The target is a rhodanese domain-containing protein from Pseudomonadota.

Target sequence: MELSFEERVAEAKAQVSAVSPHEASQTRQSNPEVLFIDPRDAESIEKTTGIIPGALNVALSTLSSEEDNALPNELADRTRSIIAACQGGPMGALAAYALKKRGYENVRFMDGGTQAWLEAGFETVR

Starting nanobody, numbered sequentially along the chain: QVQLQESGGGLVQAGGSLRLSCAASGSSVSGYAMGWYRQAPGKQREFVAISYGGGSVYAGSVKGRFTISRDNAKNTVYLQMNSLEPEDTAVYYCNVERGDGQYWGQGTQVTVSA

The two are predicted to dock like this:
Amino acid sequence: MELSFEERVAEAKAQVSAVSPHEASQTRQSNPEVLFIDPRDAESIEKTTGIIPGALNVALSTLSSEEDNALPNELADRTRSIIAACQGGPMGALAAYALKKRGYENVRFMDGGTQAWLEAGFETVR
Amino acid sequence: QVQLQESGGGLVQAGGSLRLSCAASGSSVSGYAMGWYRQAPGKQREFVAISYGGGSVYAGSVKGRFTISRDNAKNTVYLQMNSLEPEDTAVYYCNVERGDGQYWGQGTQVTVSA
């Protein structure tokens, strides 16, 4: 009937591209307009990895909303390059796919999530 | 909604091995990122390993010695810990990140004697 979480993640990964933490860092260095987003709740961010500096924390439910005015102003431009990062990747893939379904075509997710970002030597904030 | 239960901790000599298990009940954890963290007395909880379906990430201090794996049919994640050192002594916690929040187990004590 409905897809399992694992099936939904597999569907998302088939539709959106992954980037490594190094690729994501290089992308931001060369294009300051790229927006990192984090679909986790604040408690999850605080208790595990923190958040990538400059990332917009926006719930997956908000990204799945049908109303454009439900989105933060940072997402008003659907041509903007966006990289979604959660703790380890699965929710990031779902977030990127949710945006792709809304007409954002420059969306990717970070493989290994914010945890991989930290282990690659990059910073987060709390 | 999901409960995590760690097991497999104990006392072991330096150089030894342990295998930790984290059994999930209440809901399937297939496809979710699942990880291990640890907390030594007087220290902050620190990252050990995460499995995210397409691969794994390890803290530098355990890379090459610890291996995370999972058995989705048993709804269980494992941490194989080899070449244990006294500095690995801590309470080890399993976690899963779900869309409705973070879930943590109660922890299992690992003590590595010199």

All structures are computed, and each change in binding reflects a model's assessment of the interface rather than a measurement.

## Candidate 1: S30K/Y32N/Y52H

In CDR1, S30 touches target E6 and Y32 touches target F5. In CDR2, Y52 lies against target G88, P90, D111 and G112, hydrogen-bonding to D111. Taken together, S30K/Y32N/Y52H appears to favor predicted binding, and becomes the incumbent.

K30 forms a salt bridge with target E6, N32 stays against F5, and H52 gives up P90 and the hydrogen bond. Binder N95 gains a hydrogen bond to target Q87. Charge pairing or reduced bulk may help, but their effects cannot be separated.

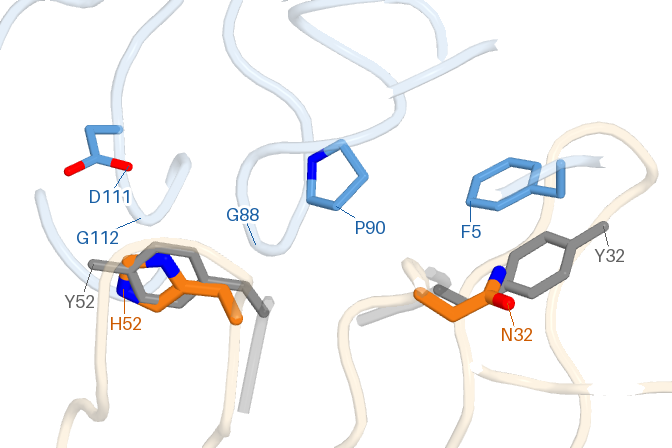
Y52H and Y32N beside target F5, G88, P90, D111 and G112, with old side chains gray, new ones orange and target residues blue. Here and below, any dashes link polar atoms that lie close in one sampled model; the description keeps to bonds found in a majority of the models.

## Candidate 2: Q102R

Q102, in CDR3, rests against S44 on a target helix. Relative to the incumbent, Q102R makes the nanobody a far poorer predicted binder.

The model cannot place it reliably on the target. Arginine's length and charge may be hard to accommodate near target R40.

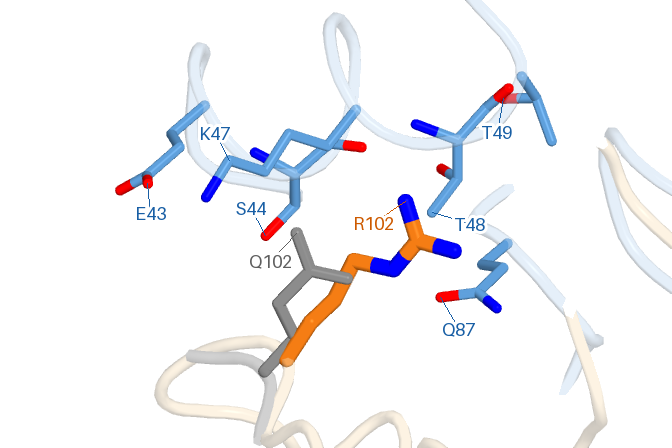
Q102R overlaid on the earlier pose, near target E43, S44, K47, T48 and Q87.

## Candidate 3: H52N

H52 meets the target's loops at G88, D111 and G112. The H52N form is predicted to grip the target about as tightly, so histidine stays.

N52 instead hydrogen-bonds to the backbone of target G88 and touches P90, a trade that seems to balance.

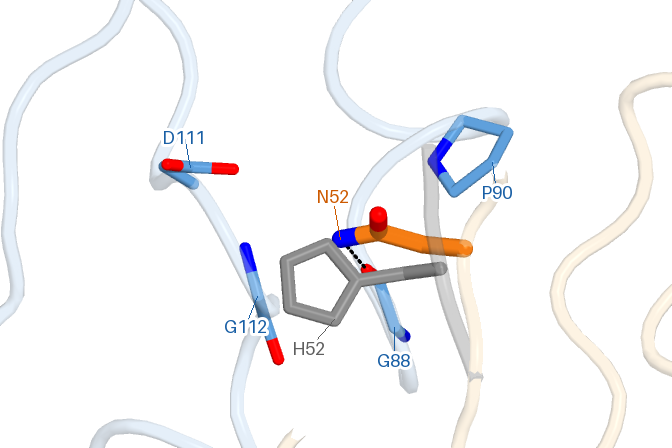
H52N with target G88, P90, D111 and G112.

## Candidate 4: K30E/G31N/G99A

K30 pairs with target E6. G31 grazes target F5, E6, V9 and P90, while G99, in CDR3, grazes F5, L60 and M91. In the model, K30E/G31N/G99A strongly disfavors binding.

No dependable pose emerges. Glutamate could repel target E6, and either glycine may provide necessary space or backbone flexibility.

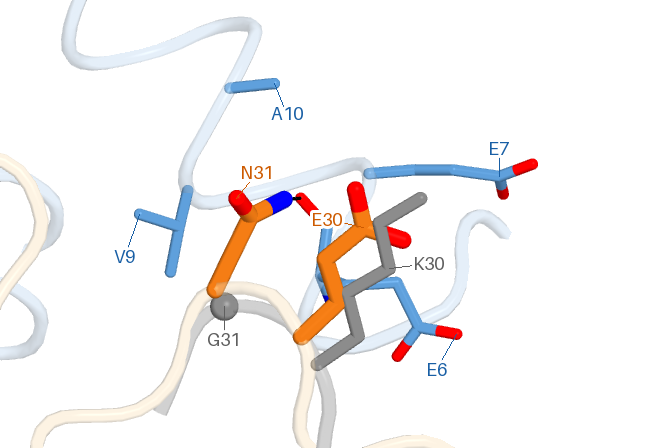
G31N and K30E near target E6, E7, V9 and A10.

## Candidate 5: Y58H

Y58, in CDR2, only brushes target E119. Y58H yields a roughly equivalent predicted binder and is not retained.

Histidine makes the same slight contact, which suggests a peripheral position.

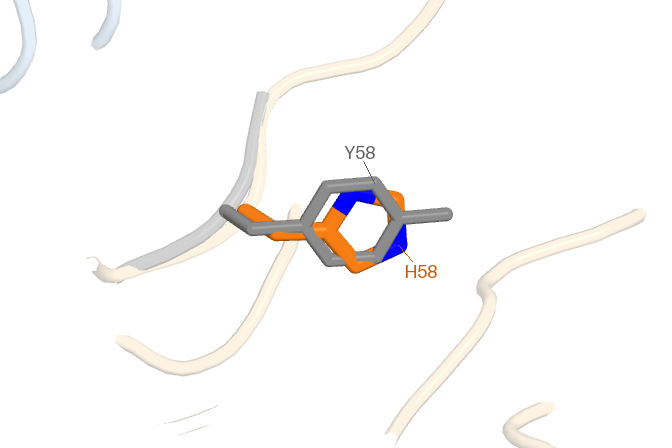
Y58H, with no target residue close enough to draw.

## Candidate 6: G54S/E97N

G54, in CDR2, hardly reaches target D111. E97, in CDR3, sits against target R40, C86, Q87 and M91 and hydrogen-bonds to the Q87 backbone. The G54S/E97N form is expected to grip far less tightly.

Its placement is uncertain. Asparagine lacks glutamate's reach and its charge complementarity to target R40, a plausible cause, although the lost glycine may also matter.

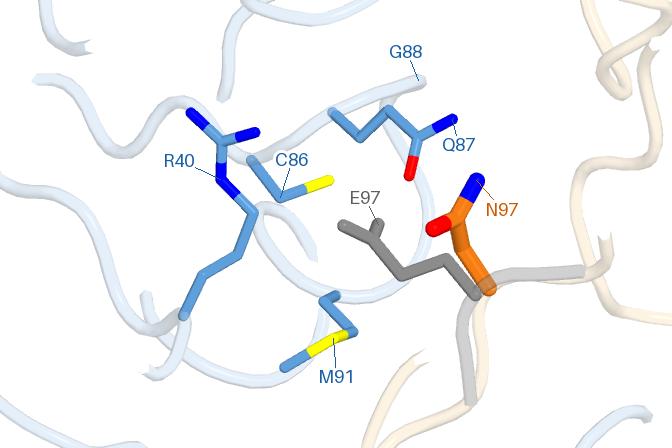
E97N overlaid on the earlier pose, among target R40, C86, Q87, G88 and M91.

## Candidate 7: N32S

N32 lies against F5 on the target's N-terminal helix. On its own, N32S appears to favor modelled binding, and it joins the incumbent.

S32 only skims target F5 and P90, but binder R98 now reaches F5 and E97 gains a hydrogen bond to the target's G88 backbone. The smaller side chain may let CDR3 settle more closely.

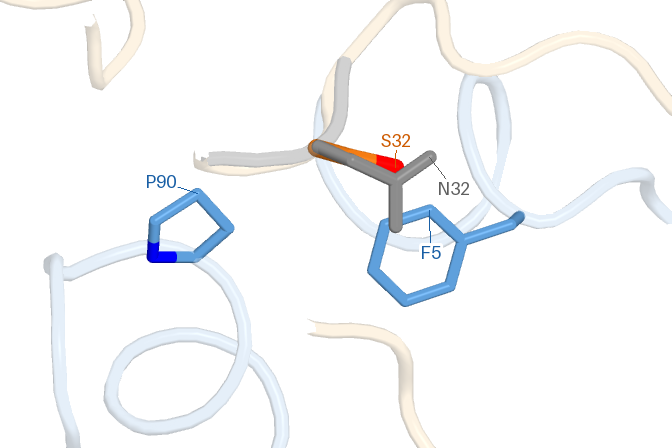
N32S beside target F5 and P90.

## Candidate 8: Q102H

Q102 touches target S44 and, in this incumbent, hydrogen-bonds to Q87. Q102H makes the nanobody a poorer predicted binder.

H102 contacts target E43 and S44 but loses the hydrogen bond, while binder E97 regains R40. The rigid ring probably cannot reproduce the geometry of glutamine's amide.

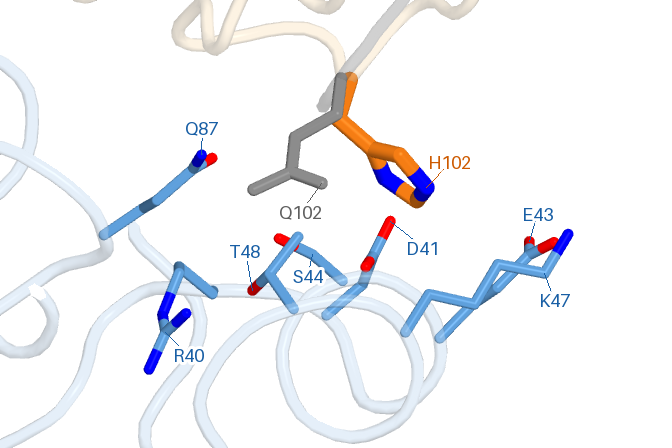
Q102H near target R40, E43, S44, T48 and Q87.

## Candidate 9: R98M/Q102H

R98, in CDR3, leans on target F5, and Q102 engages S44 and Q87. The R98M/Q102H form is predicted to hold the target about as tightly as the incumbent, which stands.

M98 keeps the contact with target F5, now shared by binder S32, and H102 again lacks the bond to Q87. Since Q102H alone is unfavorable, methionine seems to compensate, perhaps because a nonpolar side chain suits the phenyl ring.

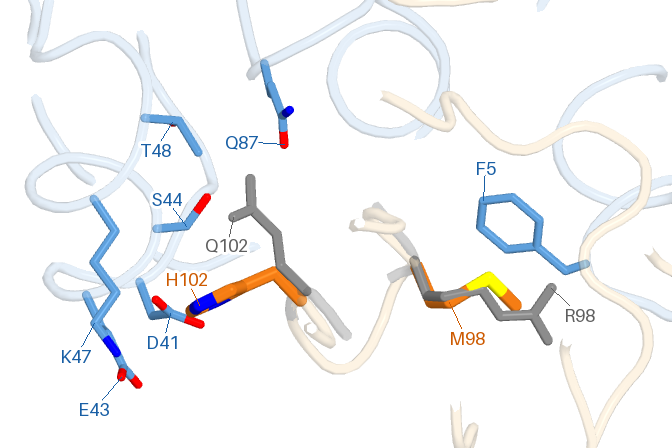
Q102H and R98M with target F5, E43, S44 and Q87.

## Candidate 10: I50L/E97Y/Q102K

I50, in CDR2, contacts target Q87 and Q115. E97 hydrogen-bonds to the target backbone at Q87 and G88, and Q102 to Q87. Together, I50L/E97Y/Q102K appears to disfavor predicted binding sharply.

The model finds no convincing complex. Tyrosine may crowd the loop, and lysine repeats the positive charge tried at 102, but all these changes alter the surroundings of target Q87 and none is isolated.

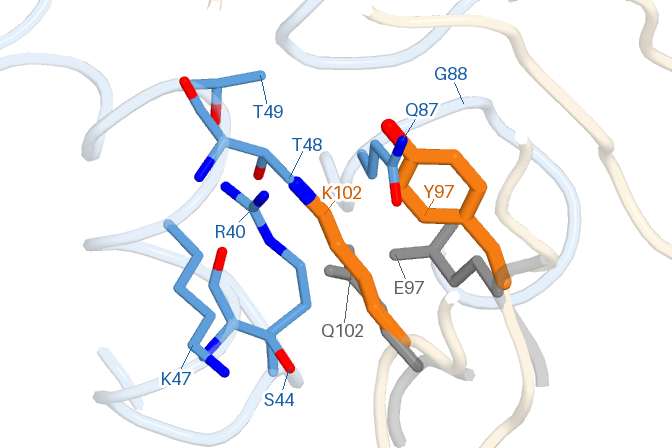
E97Y and Q102K overlaid on the earlier pose, near target R40, S44, Q87 and G88.

## Candidate 11: K30N/R98L

K30 forms its salt bridge with target E6, and R98 rests on F5. Relative to the incumbent, K30N/R98L gives a better predicted binder, and both changes are carried forward.

N30 touches target E6 without a salt bridge, so that pairing is dispensable here. L98 and S32 both meet target F5, while E97 regains R40 and loses its bond to G88. A hydrophobic benefit at 98 would agree with the methionine result, though K30N may contribute.

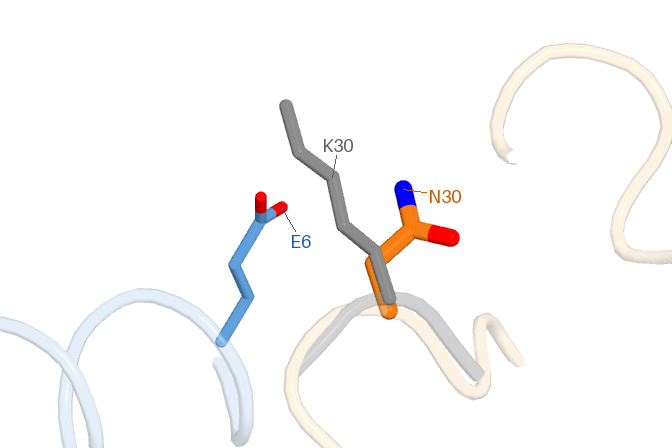
K30N beside target E6.

## Candidate 12: S32A/V57S/Q102S

S32 touches target F5, V57 in CDR2 covers A116 and E119, and Q102 engages S44 and Q87. The S32A/V57S/Q102S form grips less tightly in the prediction.

A32 preserves its contact, but both new serines fall mostly short of their partners, and H52 loses target D111. The shorter side chains probably leave these patches underfilled, despite an added contact between binder W104 and target K47.

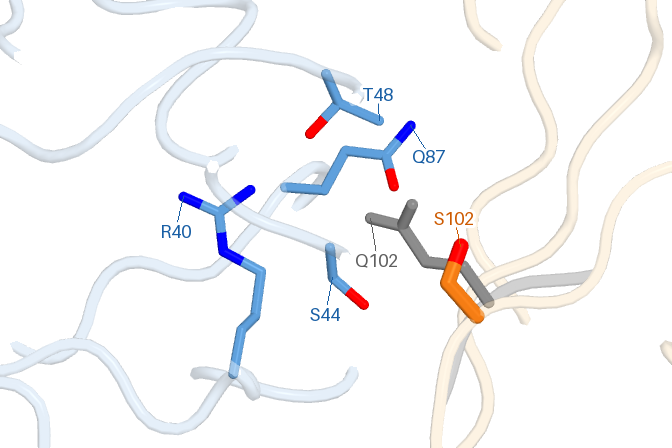
Q102S with target R40, S44, T48 and Q87.

## Candidate 13: I50Q/L98R

I50 sits against target Q87, and L98 against F5. As a pair, I50Q/L98R appears to disfavor computed binding.

Q50 leaves target Q87, touching Q115 and hydrogen-bonding to the G112 backbone. R98 still meets target F5, but S32 no longer does. H52 and E97 also gain hydrogen bonds, yet these apparently fail to repay the loss of nonpolar side chains.

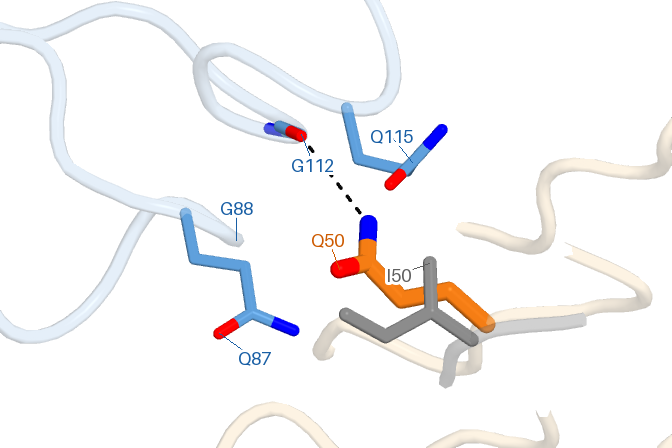
I50Q among target Q87, G88, G112 and Q115.

## Candidate 14: E97D/L98I

E97 spans target R40, C86, Q87 and M91, and L98 contacts F5. E97D/L98I produces a poorer predicted binder than the incumbent.

I98 remains on target F5, whereas D97 keeps only M91 and loses the backbone hydrogen bond to Q87. Aspartate preserves the charge, so its shorter reach is the likelier explanation, although isoleucine is not tested separately.

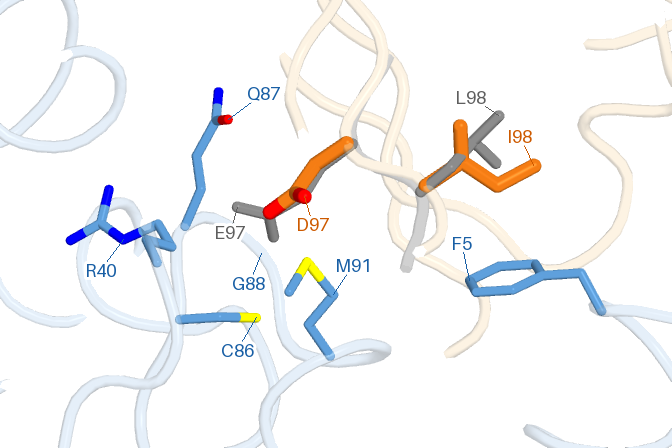
E97D and L98I with target F5, R40, C86, Q87 and M91.

## Candidate 15: Y58R

Y58 still has only a glancing contact with target E119. The Y58R form is expected to grip about as tightly, and tyrosine is kept.

Despite its opposite charge, R58 forms no salt bridge with target E119, again suggesting that this position contributes little.

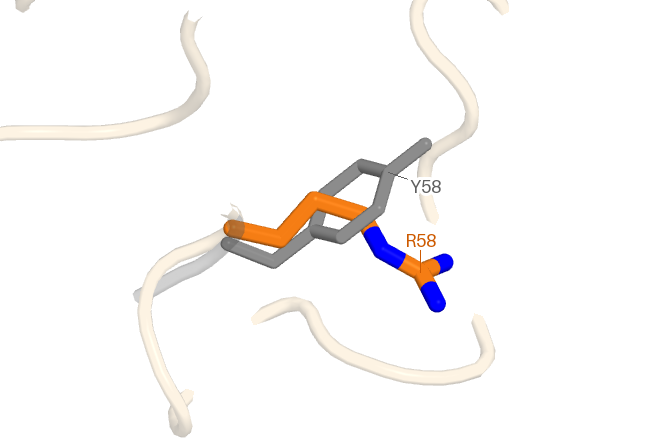
Y58R, with no target residue near enough to show.

## Candidate 16: N30S/G55D/E97D

N30 touches target E6, G55 in CDR2 has no lasting contact, and E97 occupies its site by target R40 and Q87. In combination, N30S/G55D/E97D appears to disfavor predicted binding heavily.

No trustworthy pose results. Shortening residue 97 probably hurts, but the previous aspartate variant still docks, so G55D or N30S may add to the loss in a way the contacts do not explain.

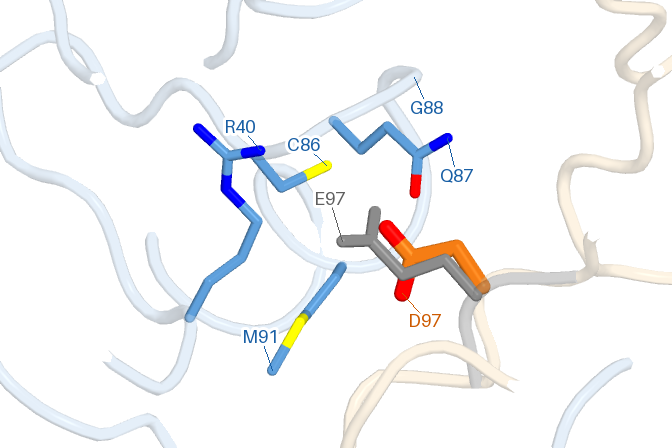
E97D overlaid on the earlier pose, near target R40, C86, Q87, G88 and M91.

## What the predictions favor

The best design is candidate 11, which carries S30N/Y32S/Y52H/R98L relative to the start. It has a confidently modelled interface and is predicted to bind far better than the starting nanobody.

Final sequence: QVQLQESGGGLVQAGGSLRLSCAASGSSVNGSAMGWYRQAPGKQREFVAISHGGGSVYAGSVKGRFTISRDNAKNTVYLQMNSLEPEDTAVYYCNVELGDGQYWGQGTQVTVSA

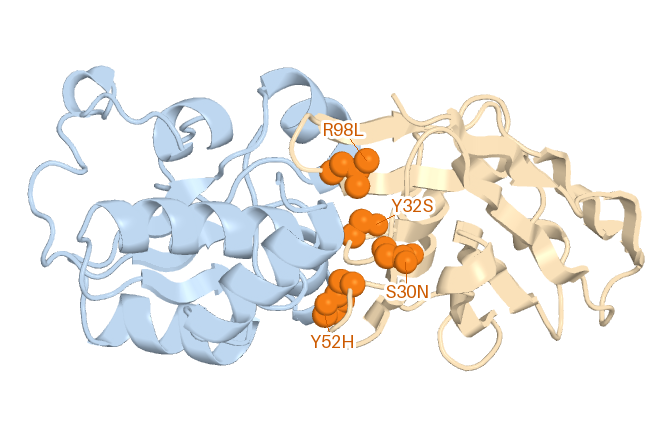
The final complex, with the target pale blue, the binder pale orange and side chains that differ from the start as orange spheres.

The interface centers on target Q87, which hydrogen-bonds with binder Y37, N95 and Q102 and, through its backbone, with E97. The predictions favor glutamate's reach at 97, although that residue is never changed alone, and glutamine's neutral, flexible amide at 102. Around target F5 they favor a small residue at 32 and a nonpolar one, such as leucine, at 98.

Nonpolar I50 and V57 appear worth keeping, as do framework residues F47, against target Q115 and E119, and W104, against T48, though the latter two are untested. Position 52 accepts histidine or asparagine, 58 tolerates both replacements tried, and 30 needs no positive charge.

The predictions argue against a long cation at 102 and a shorter or bulkier residue at 97. Acid at 30 and replacements of glycines 31, 54, 55 and 99 also warrant caution, though each occurs only alongside other changes.